The binder covers a largely hydrophobic surface on a segment of eukaryotic heat shock protein 70, made of β-strands and the loops around them. The binder, a 92-residue miniprotein, pairs its third strand with a target strand and lays its first helix across the neighbouring side chains.

Target sequence: PTKGEGPAIGIDLGTTYSCVGVWQHDRVEIIANDQGNRTTPSYVAFTDSERLIGDAAKNQVAMNPINTVFDARVVDPSLVARFLLG

Starting binder sequence: LTVESKVNNPYPGGYLNYEYTVHMGKRVMPVFIKSRSPVESKLDLLDYLYIAEDFLEQAIKYFERKGDKEVVEGLREVLRRVKEQAEEVERQ

Predicted starting complex, target first:
Amino acid sequence: PTKGEGPAIGIDLGTTYSCVGVWQHDRVEIIANDQGNRTTPSYVAFTDSERLIGDAAKNQVAMNPINTVFDARVVDPSLVARFLLG
Amino acid sequence: LTVESKVNNPYPGGYLNYEYTVHMGKRVMPVFIKSRSPVESKLDLLDYLYIAEDFLEQAIKYFERKGDKEVVEGLREVLRRVKEQAEEVERQ
Repeated sequence: PTKGEGPAIGIDLGTTYSCVGVWQHDRVEIIANDQGNRTTPSYVAFTDSERLIGDAAKNQVAMNPINTVFDARVVDPSLVARFLLG
Repeated sequence: LTVESKVNNPYPGGYLNYEYTVHMGKRVMPVFIKSRSPVESKLDLLDYLYIAEDFLEQAIKYFERKGDKEVVEGLREVLRRVKEQAEEVERQ
């Protein structure tokens, strides 16, 4: 439901892939991410220094031969537990 | 600029359904953040919120390229509110 003259923004959060769309002028455009993809993997990863989201998080799994593959939500559950539990 | 929000607590078992209405003078920009699957845990909710933050940043970048400063300002406020929600959930 678009109202007024501004655009409408929709973020669709899926378990495997998510996306963001812009609705304006009776058209919907899906915003491509920094990799040029219209969908973004629903991955969150934590490194020593930063939080990675989407393609970056998934690429970390693909590029790291020793670390285990993570589900779409968390790359390292022990790091998330430390953030949440303190 | 004013932002009205309708946010739910989807945990546990409900669907994330955040709606923001951004008033930028005479312009109105609704922003919807919705999940396709139930939120089963706190970690599920945090994952969704972190991903939503990234998408809001991508949308800001998109509108910066178009030169729409009002929309960019509105999206930054929505982003700030989503970050506050994530911080609140982290404290639970």

Binder residues 30, 32, 34 and 36 form backbone hydrogen bonds with target Ile9, Ile11 and Leu13. The helix covers the side chains of those same target residues and adds salt bridges to target Arg51 and Asp34. All structures here are computed, so every effect on binding is a prediction rather than a measurement. Each mutant is made from, and compared with, the running best, which at first is the starting binder.

## Mutant 1: Phe32Tyr

Binder Phe32 lies in the pairing strand, where its backbone hydrogen-bonds to target Ile9 and Ile11. Tyrosine is predicted to be tolerated, and the running best stays as it is. The same bonds form, as expected of contacts made by the main chain. Binder Arg36 also gains a hydrogen bond to the backbone of target Tyr17, without evident benefit.

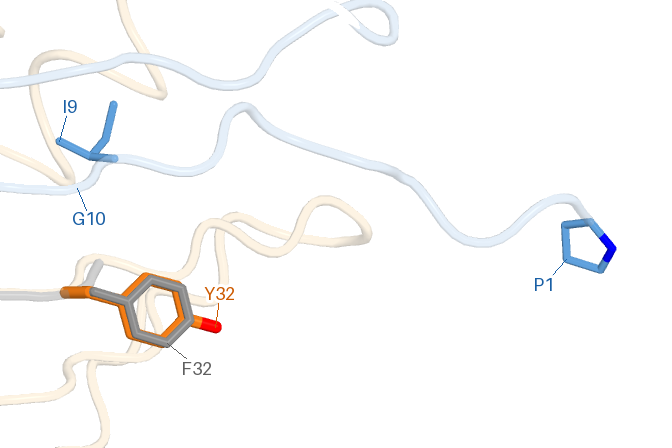
Phe32Tyr beside target Pro1, Ile9 and Gly10, with the old side chain in gray, the new one in orange and target residues in blue. Each close-up shows one of several predicted models, with close polar atoms joined by dashes; some don't hold up in repeat predictions, and the text doesn't count them.

## Mutant 2: Phe32Tyr and Glu90Tyr

The same mutation is paired with Glu90Tyr in the binder's second helix, where the glutamate rests against target Leu84. The modelled interaction is essentially unchanged, and neither mutation is kept. Tyr32 preserves the strand pairing, while Tyr90 only grazes Leu84, which suggests that this contact contributes little.

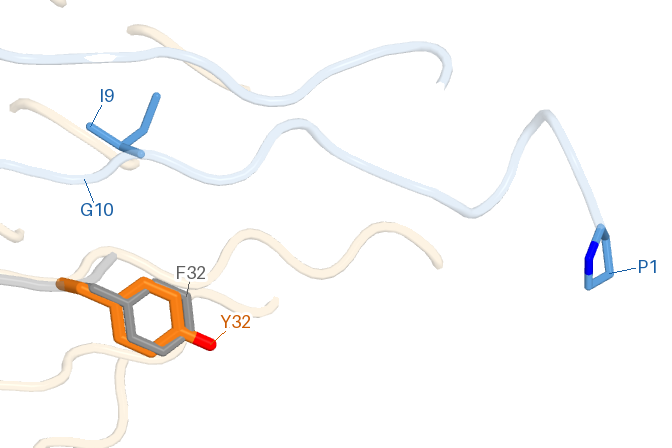
Phe32Tyr with target Pro1, Ile9 and Gly10.

## Mutant 3: Phe32Leu

Leucine removes the aromatic ring of binder Phe32, whose backbone pairs with target Ile9 and Ile11. This mutant is predicted to bind about as well as the running best and is not carried forward. The pairing persists, so the ring appears dispensable.

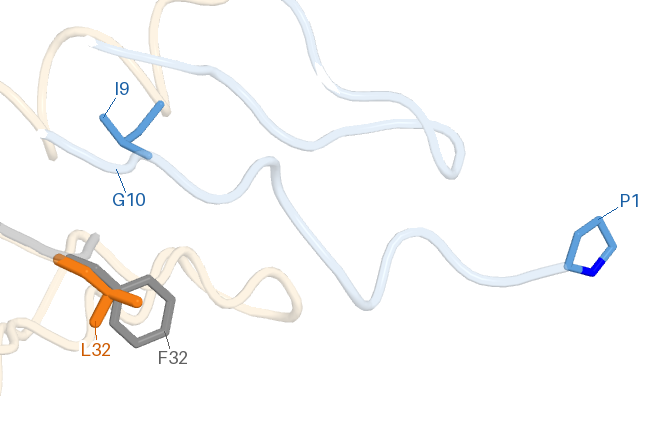
Phe32Leu with target Pro1, Ile9 and Gly10.

## Mutant 4: Val28Gln and Ile33Tyr

Both mutations fall in the binder's pairing strand. Val28 makes a backbone hydrogen bond with target Gly6, and Ile33 sits against target Ile11 and Leu13. The pair is predicted to weaken binding and is dropped. The model cannot place this binder reliably, so its new contacts are unknown. A bulky tyrosine may crowd the hydrophobic interface, but its effect cannot be separated from that of the glutamine.

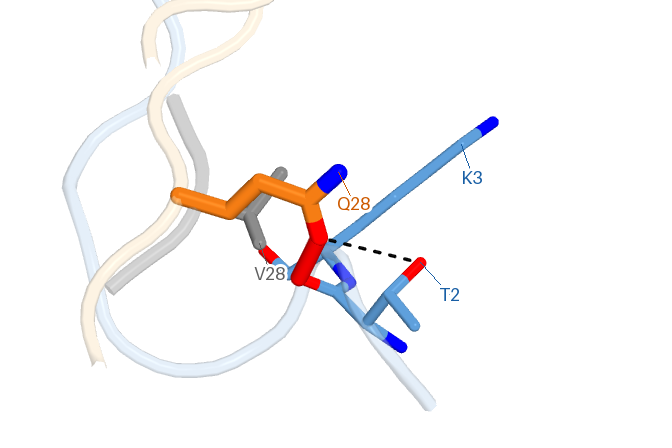
Val28Gln with target Thr2 and Lys3.

## Mutant 5: Met29Leu and Phe55Leu

Binder Met29, in the strand, touches target Pro7 and Ile9. Binder Phe55, in the first helix, covers target Ile11, Ser18, Cys19, Val20 and Thr40. With leucine at both positions the modelled interaction gets stronger, and this mutant becomes the running best.

Leu29 keeps only Pro7, Leu55 keeps all its partners except Thr40, and binder Arg36 gains a hydrogen bond to the backbone of target Tyr17. That bond also appears with Phe32Tyr, to no predicted advantage, so the contacts do not readily explain the gain. Leucine may simply fit more comfortably at one or both sites.

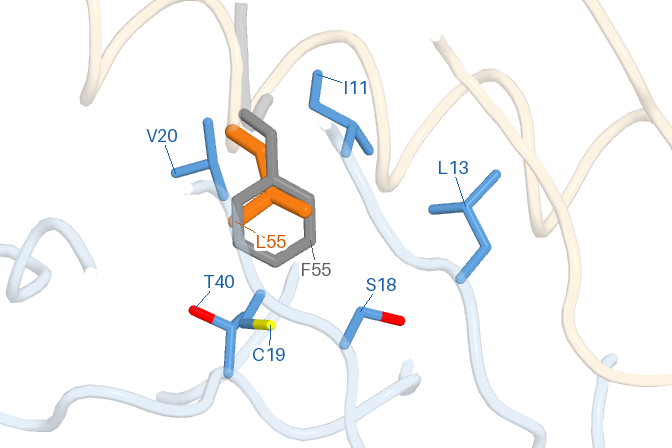
Phe55Leu among target Ile11, Leu13, Ser18, Cys19, Val20 and Thr40.

## Mutant 6: Leu55Arg

The binder's new Leu55, in contact with target Ile11, Ser18, Cys19 and Val20, is changed to arginine. The calculation shows no clear preference, and leucine stays. Arg55 loses Ser18, retains the others and hydrogen-bonds to target Thr40, while binder Ala52 meets target Leu13. The aliphatic stem of arginine probably stands in for leucine, with a polar partner offsetting the cost of bringing a charge into the site.

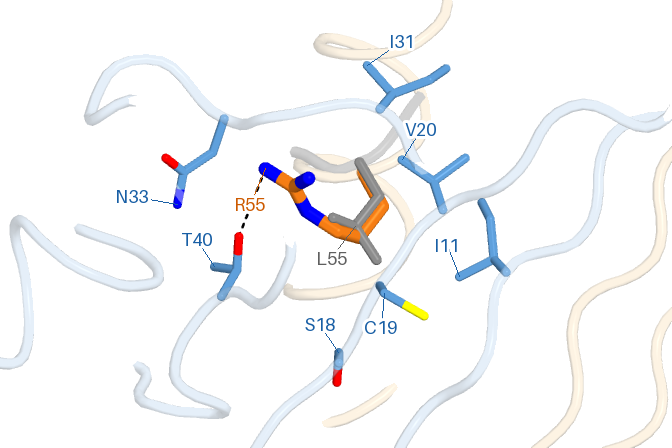
Leu55Arg among target Ile11, Ser18, Cys19, Val20 and Thr40.

## Mutant 7: Asp47Lys

Asp47, in the binder's first helix, touches target Val44 and lies near the similarly charged target Asp71. Reversing its charge is predicted to strengthen binding, and Lys47 joins the running best. The lysine still touches Val44. Nearby, binder Lys42 reaches target Leu84, and binder Leu43 reaches target Val69 and Phe83. No new salt bridge appears, so the likely benefit is relief of charge repulsion, perhaps helped by closer packing around this end of the helix.

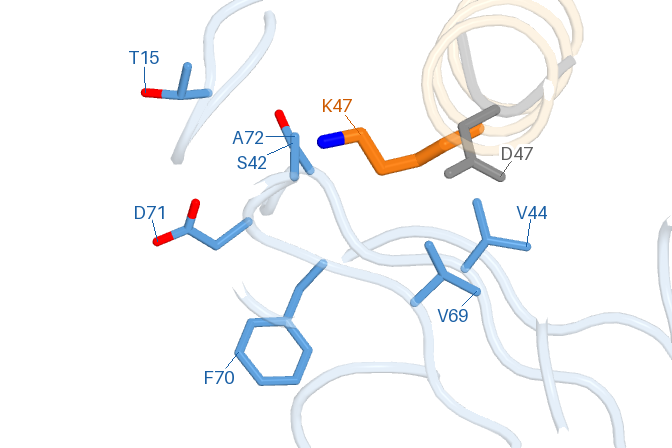
Asp47Lys with target Val44, Val69, Phe70 and Asp71.

## Mutant 8: Ile33Leu and Asp54Trp

Binder Ile33 contacts target Ile11 and Leu13 from the strand, and binder Asp54 contacts target Ile53 from the helix. The double mutant is predicted to bind better, and both mutations are carried forward.

Trp54 spreads across target Asn33, Thr40 and Ile53, whereas Leu33 retains only Ile11. Binder Gln58 gains a hydrogen bond to the backbone of target Asp34, although binder Lys42 leaves target Leu84 and binder Leu43 and Leu46 leave target Phe83. The broad indole ring plausibly helps by covering surface that aspartate cannot reach, but neither mutation is tested alone, so the credit belongs to the pair.

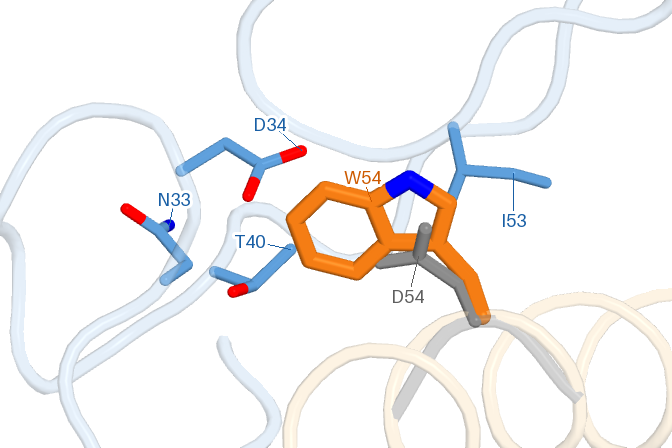
Asp54Trp with target Asn33, Asp34, Thr40 and Ile53.

## Mutant 9: Arg36Lys

Binder Arg36, in the loop after the pairing strand, lies against target Asp12 and Gly14 and forms a salt bridge with the aspartate. It also hydrogen-bonds to the backbones of target Leu13 and Tyr17. Lysine is predicted to be tolerated, though it is not adopted. Lys36 keeps the packing and the main-chain bond to Leu13 but loses the salt bridge and the Tyr17 bond, while binder Leu43 regains target Phe83. The lost polar contacts may be worth little because water competes for them.

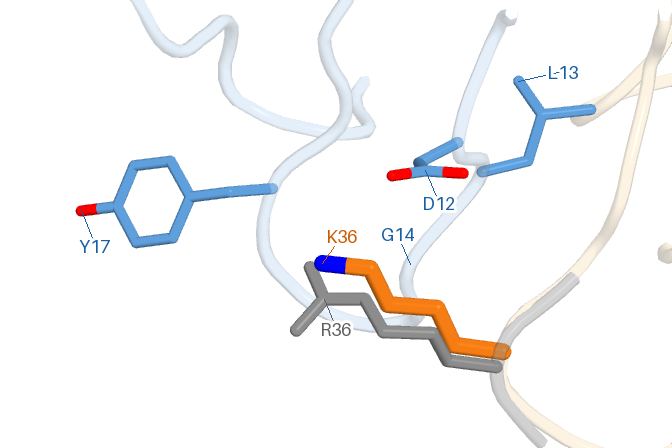
Arg36Lys with target Asp12, Leu13, Gly14 and Tyr17.

## Mutant 10: Phe32Leu and Tyr62Phe

Binder Phe32 pairs with target Ile9 and Ile11. Binder Tyr62, in the first helix, rests on target Val22, Glu29 and Ile31 and hydrogen-bonds to the glutamate. Predicted binding holds steady, leaving the running best in place. Leu32 maintains the pairing, Phe62 keeps the packing without the hydrogen bond, and binder Lys47 picks up target Val44 again. At position 62 the ring seems to matter more than the hydroxyl.

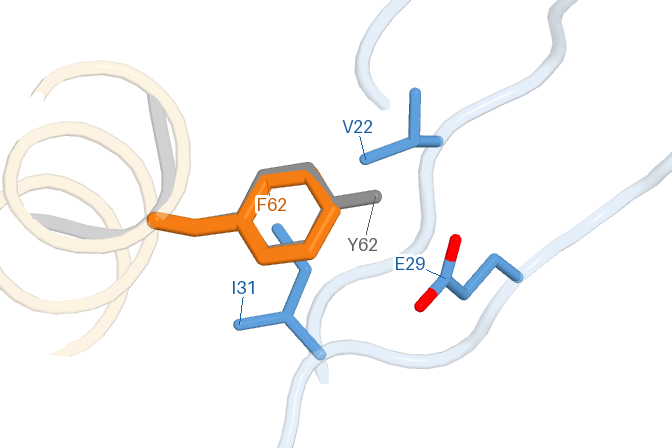
Tyr62Phe with target Val22, Glu29 and Ile31.

## Mutant 11: Lys47Tyr

In the running best, binder Lys47 lies against target Val69 and Phe70 and hydrogen-bonds to the Phe70 backbone. Tyrosine is neither favored nor disfavored by the calculation, so lysine remains.

Tyr47 touches target Ser42, Val44, Val69, Phe70 and Ala72 and bonds to the Ser42 backbone. Against this, binder Leu16, Arg36 and Leu43 lose their respective contacts with target Leu13, Tyr17 and Val69. That a neutral residue matches lysine supports the inference that removing aspartate's negative charge matters more than adding a positive one.

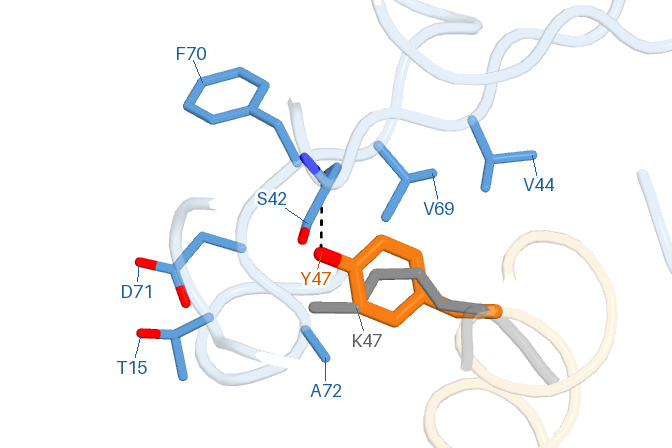
Lys47Tyr with target Ser42, Val44, Val69, Phe70, Asp71 and Ala72.

## Mutant 12: Pro30Leu and Glu90Asp

Binder Pro30 touches target Ala8 and pairs with the backbone of target Ile9, while binder Glu90 now has no stable partner on the target. The two mutations are predicted to be neutral together and are not kept. Leu30 preserves both contacts and, having the amide hydrogen that proline lacks, adds a backbone bond to target Pro7. Asp90 remains unengaged. Binder Val28 also bonds to target Gly6, and binder Lys47 touches target Val44. The contacts do not explain why these additions bring no predicted gain.

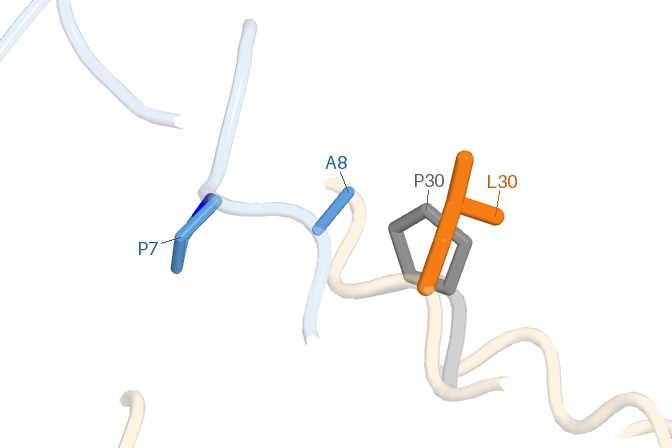
Pro30Leu with target Pro7 and Ala8.

## Mutant 13: Tyr48Ile and Ala52Ile

These positions lie one turn apart on the binder's first helix. Tyr48 leans on target Leu13, and Ala52 only brushes target Ile11 and Leu13. The pair is predicted to be severely damaging and is discarded.

Ile48 still touches Leu13, and Ile52 now presses on both target residues, but binder Leu16, Arg36 and Leu43 lose their respective contacts with target Leu13, Tyr17 and Val69. The same losses are tolerated with Lys47Tyr, so they are not a sufficient explanation. Isoleucine may overfill the space at 52, the ring at 48 may be missed, or two β-branched residues may strain the helix.

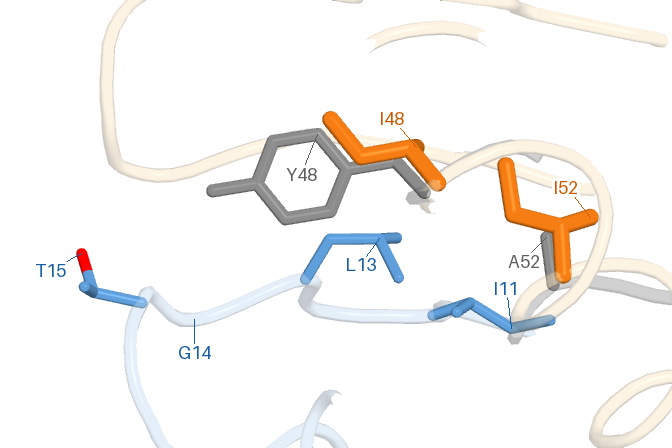
Tyr48Ile and Ala52Ile with target Ile11, Leu13, Gly14 and Thr15.

## Mutant 14: Leu56Arg

Leu56, on the same binder helix, meets target Ile11. With arginine here the modelled interaction gets weaker, so leucine is retained. Arg56 still reaches Ile11, and binder Lys42 gains target Leu84. Unlike Arg55, however, this arginine finds no hydrogen-bond partner on the target, so it probably pays an uncompensated price for placing a charge in hydrophobic surroundings.

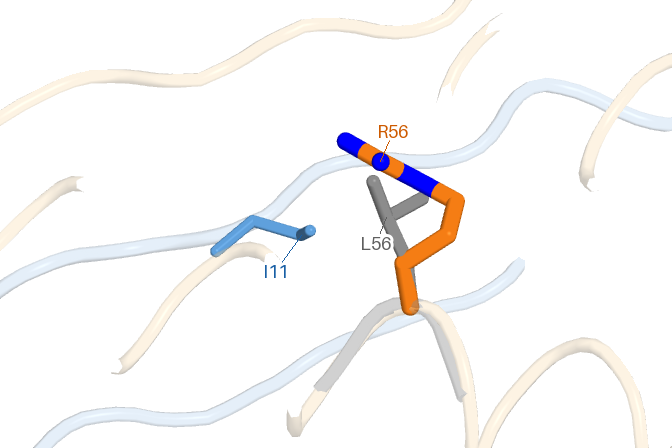
Leu56Arg beside target Ile11.

## Mutant 15: Gln58Gly

Binder Gln58 reaches from the first helix to hydrogen-bond with the backbone of target Asp34. The glycine mutant is predicted to bind worse and is set aside. Gly58 loses the bond and only skims target Ile31. New contacts from binder Lys42, Leu43 and Leu46 to target Leu84, Leu79 and Phe83, respectively, do not make up the difference. Both the missing bond and glycine's low helix propensity are plausible causes.

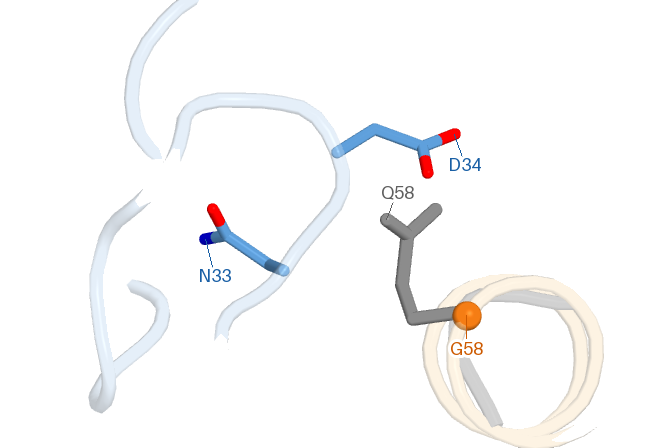
Gln58Gly with target Asn33 and Asp34.

## Mutant 16: Phe32Asp and Arg36Glu

Acidic residues replace binder Phe32, which pairs with target Ile9 and Ile11, and binder Arg36, which forms the salt bridge with target Asp12. Both together are predicted to be tolerated, and the running best is unchanged.

Asp32 keeps the pairing. Glu36 loses the salt bridge and the bond to target Tyr17 and puts a like charge beside Asp12, yet it still touches target Asp12 and Gly14 and bonds to the target Leu13 backbone. Binder Lys42 and Lys47 gain target Leu84 and Val44, respectively. Positions 32 and 36 thus appear to work mainly through their backbones.

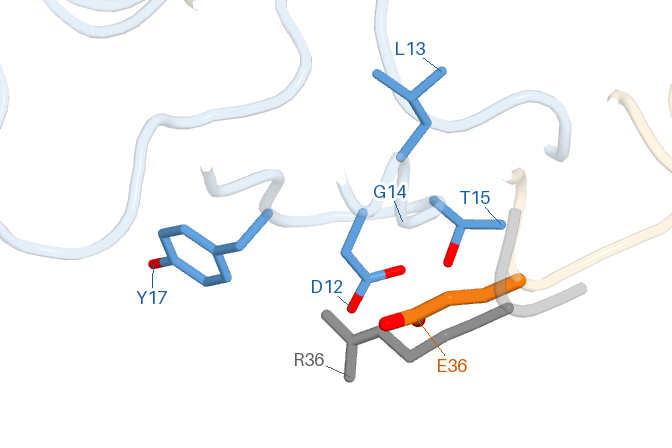
Arg36Glu with target Asp12, Leu13, Gly14, Thr15 and Tyr17.

## What the target wants from a binder

The best design overall is mutant 8, which carries Met29Leu, Ile33Leu, Asp47Lys, Asp54Trp and Phe55Leu. It is predicted to bind far better than the starting binder, and its interface is modelled with confidence.

Final binder sequence: LTVESKVNNPYPGGYLNYEYTVHMGKRVLPVFLKSRSPVESKLDLLKYLYIAEWLLEQAIKYFERKGDKEVVEGLREVLRRVKEQAEEVERQ

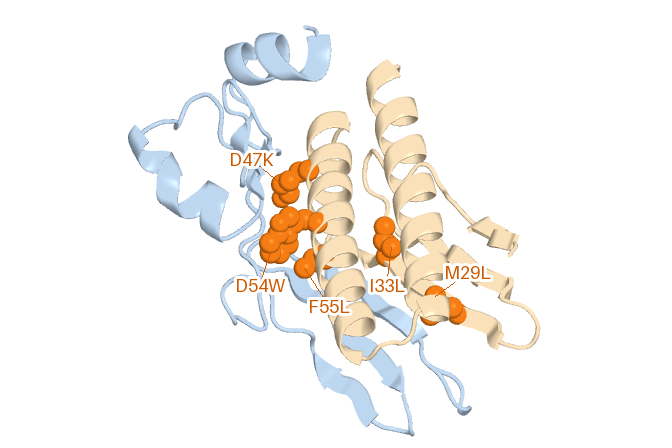
The whole final complex, with the target in pale blue, the binder in pale orange and the side chains that differ from the start as orange spheres.

The predictions favor a binder that pairs a strand with target Ile9, Ile11 and Leu13 and covers their side chains with hydrophobic residues. Binder positions 30, 32 and 36 supply backbone bonds and accept the substitutions tried. The hydrophobic cover includes binder Val31, Leu33, Tyr48, Ile51, Leu55, Leu56 and Phe63, with Leu29 on target Pro7 and a small alanine at 52.

Along the binder's helix, the calculations favor lysine or tyrosine at 47, a broad tryptophan at 54 in combination with Leu33, and a hydrogen-bonding glutamine at 58. Position 55 accepts leucine or an arginine that reaches target Thr40, and either tyrosine or phenylalanine serves at 62. They disfavor aspartate at 47 near target Asp71, arginine at 56 and glycine at 58. They also disfavor Val28Gln with Ile33Tyr and, most strongly, Tyr48Ile with Ala52Ile, two pairs that each put a larger side chain against target Ile11 and Leu13.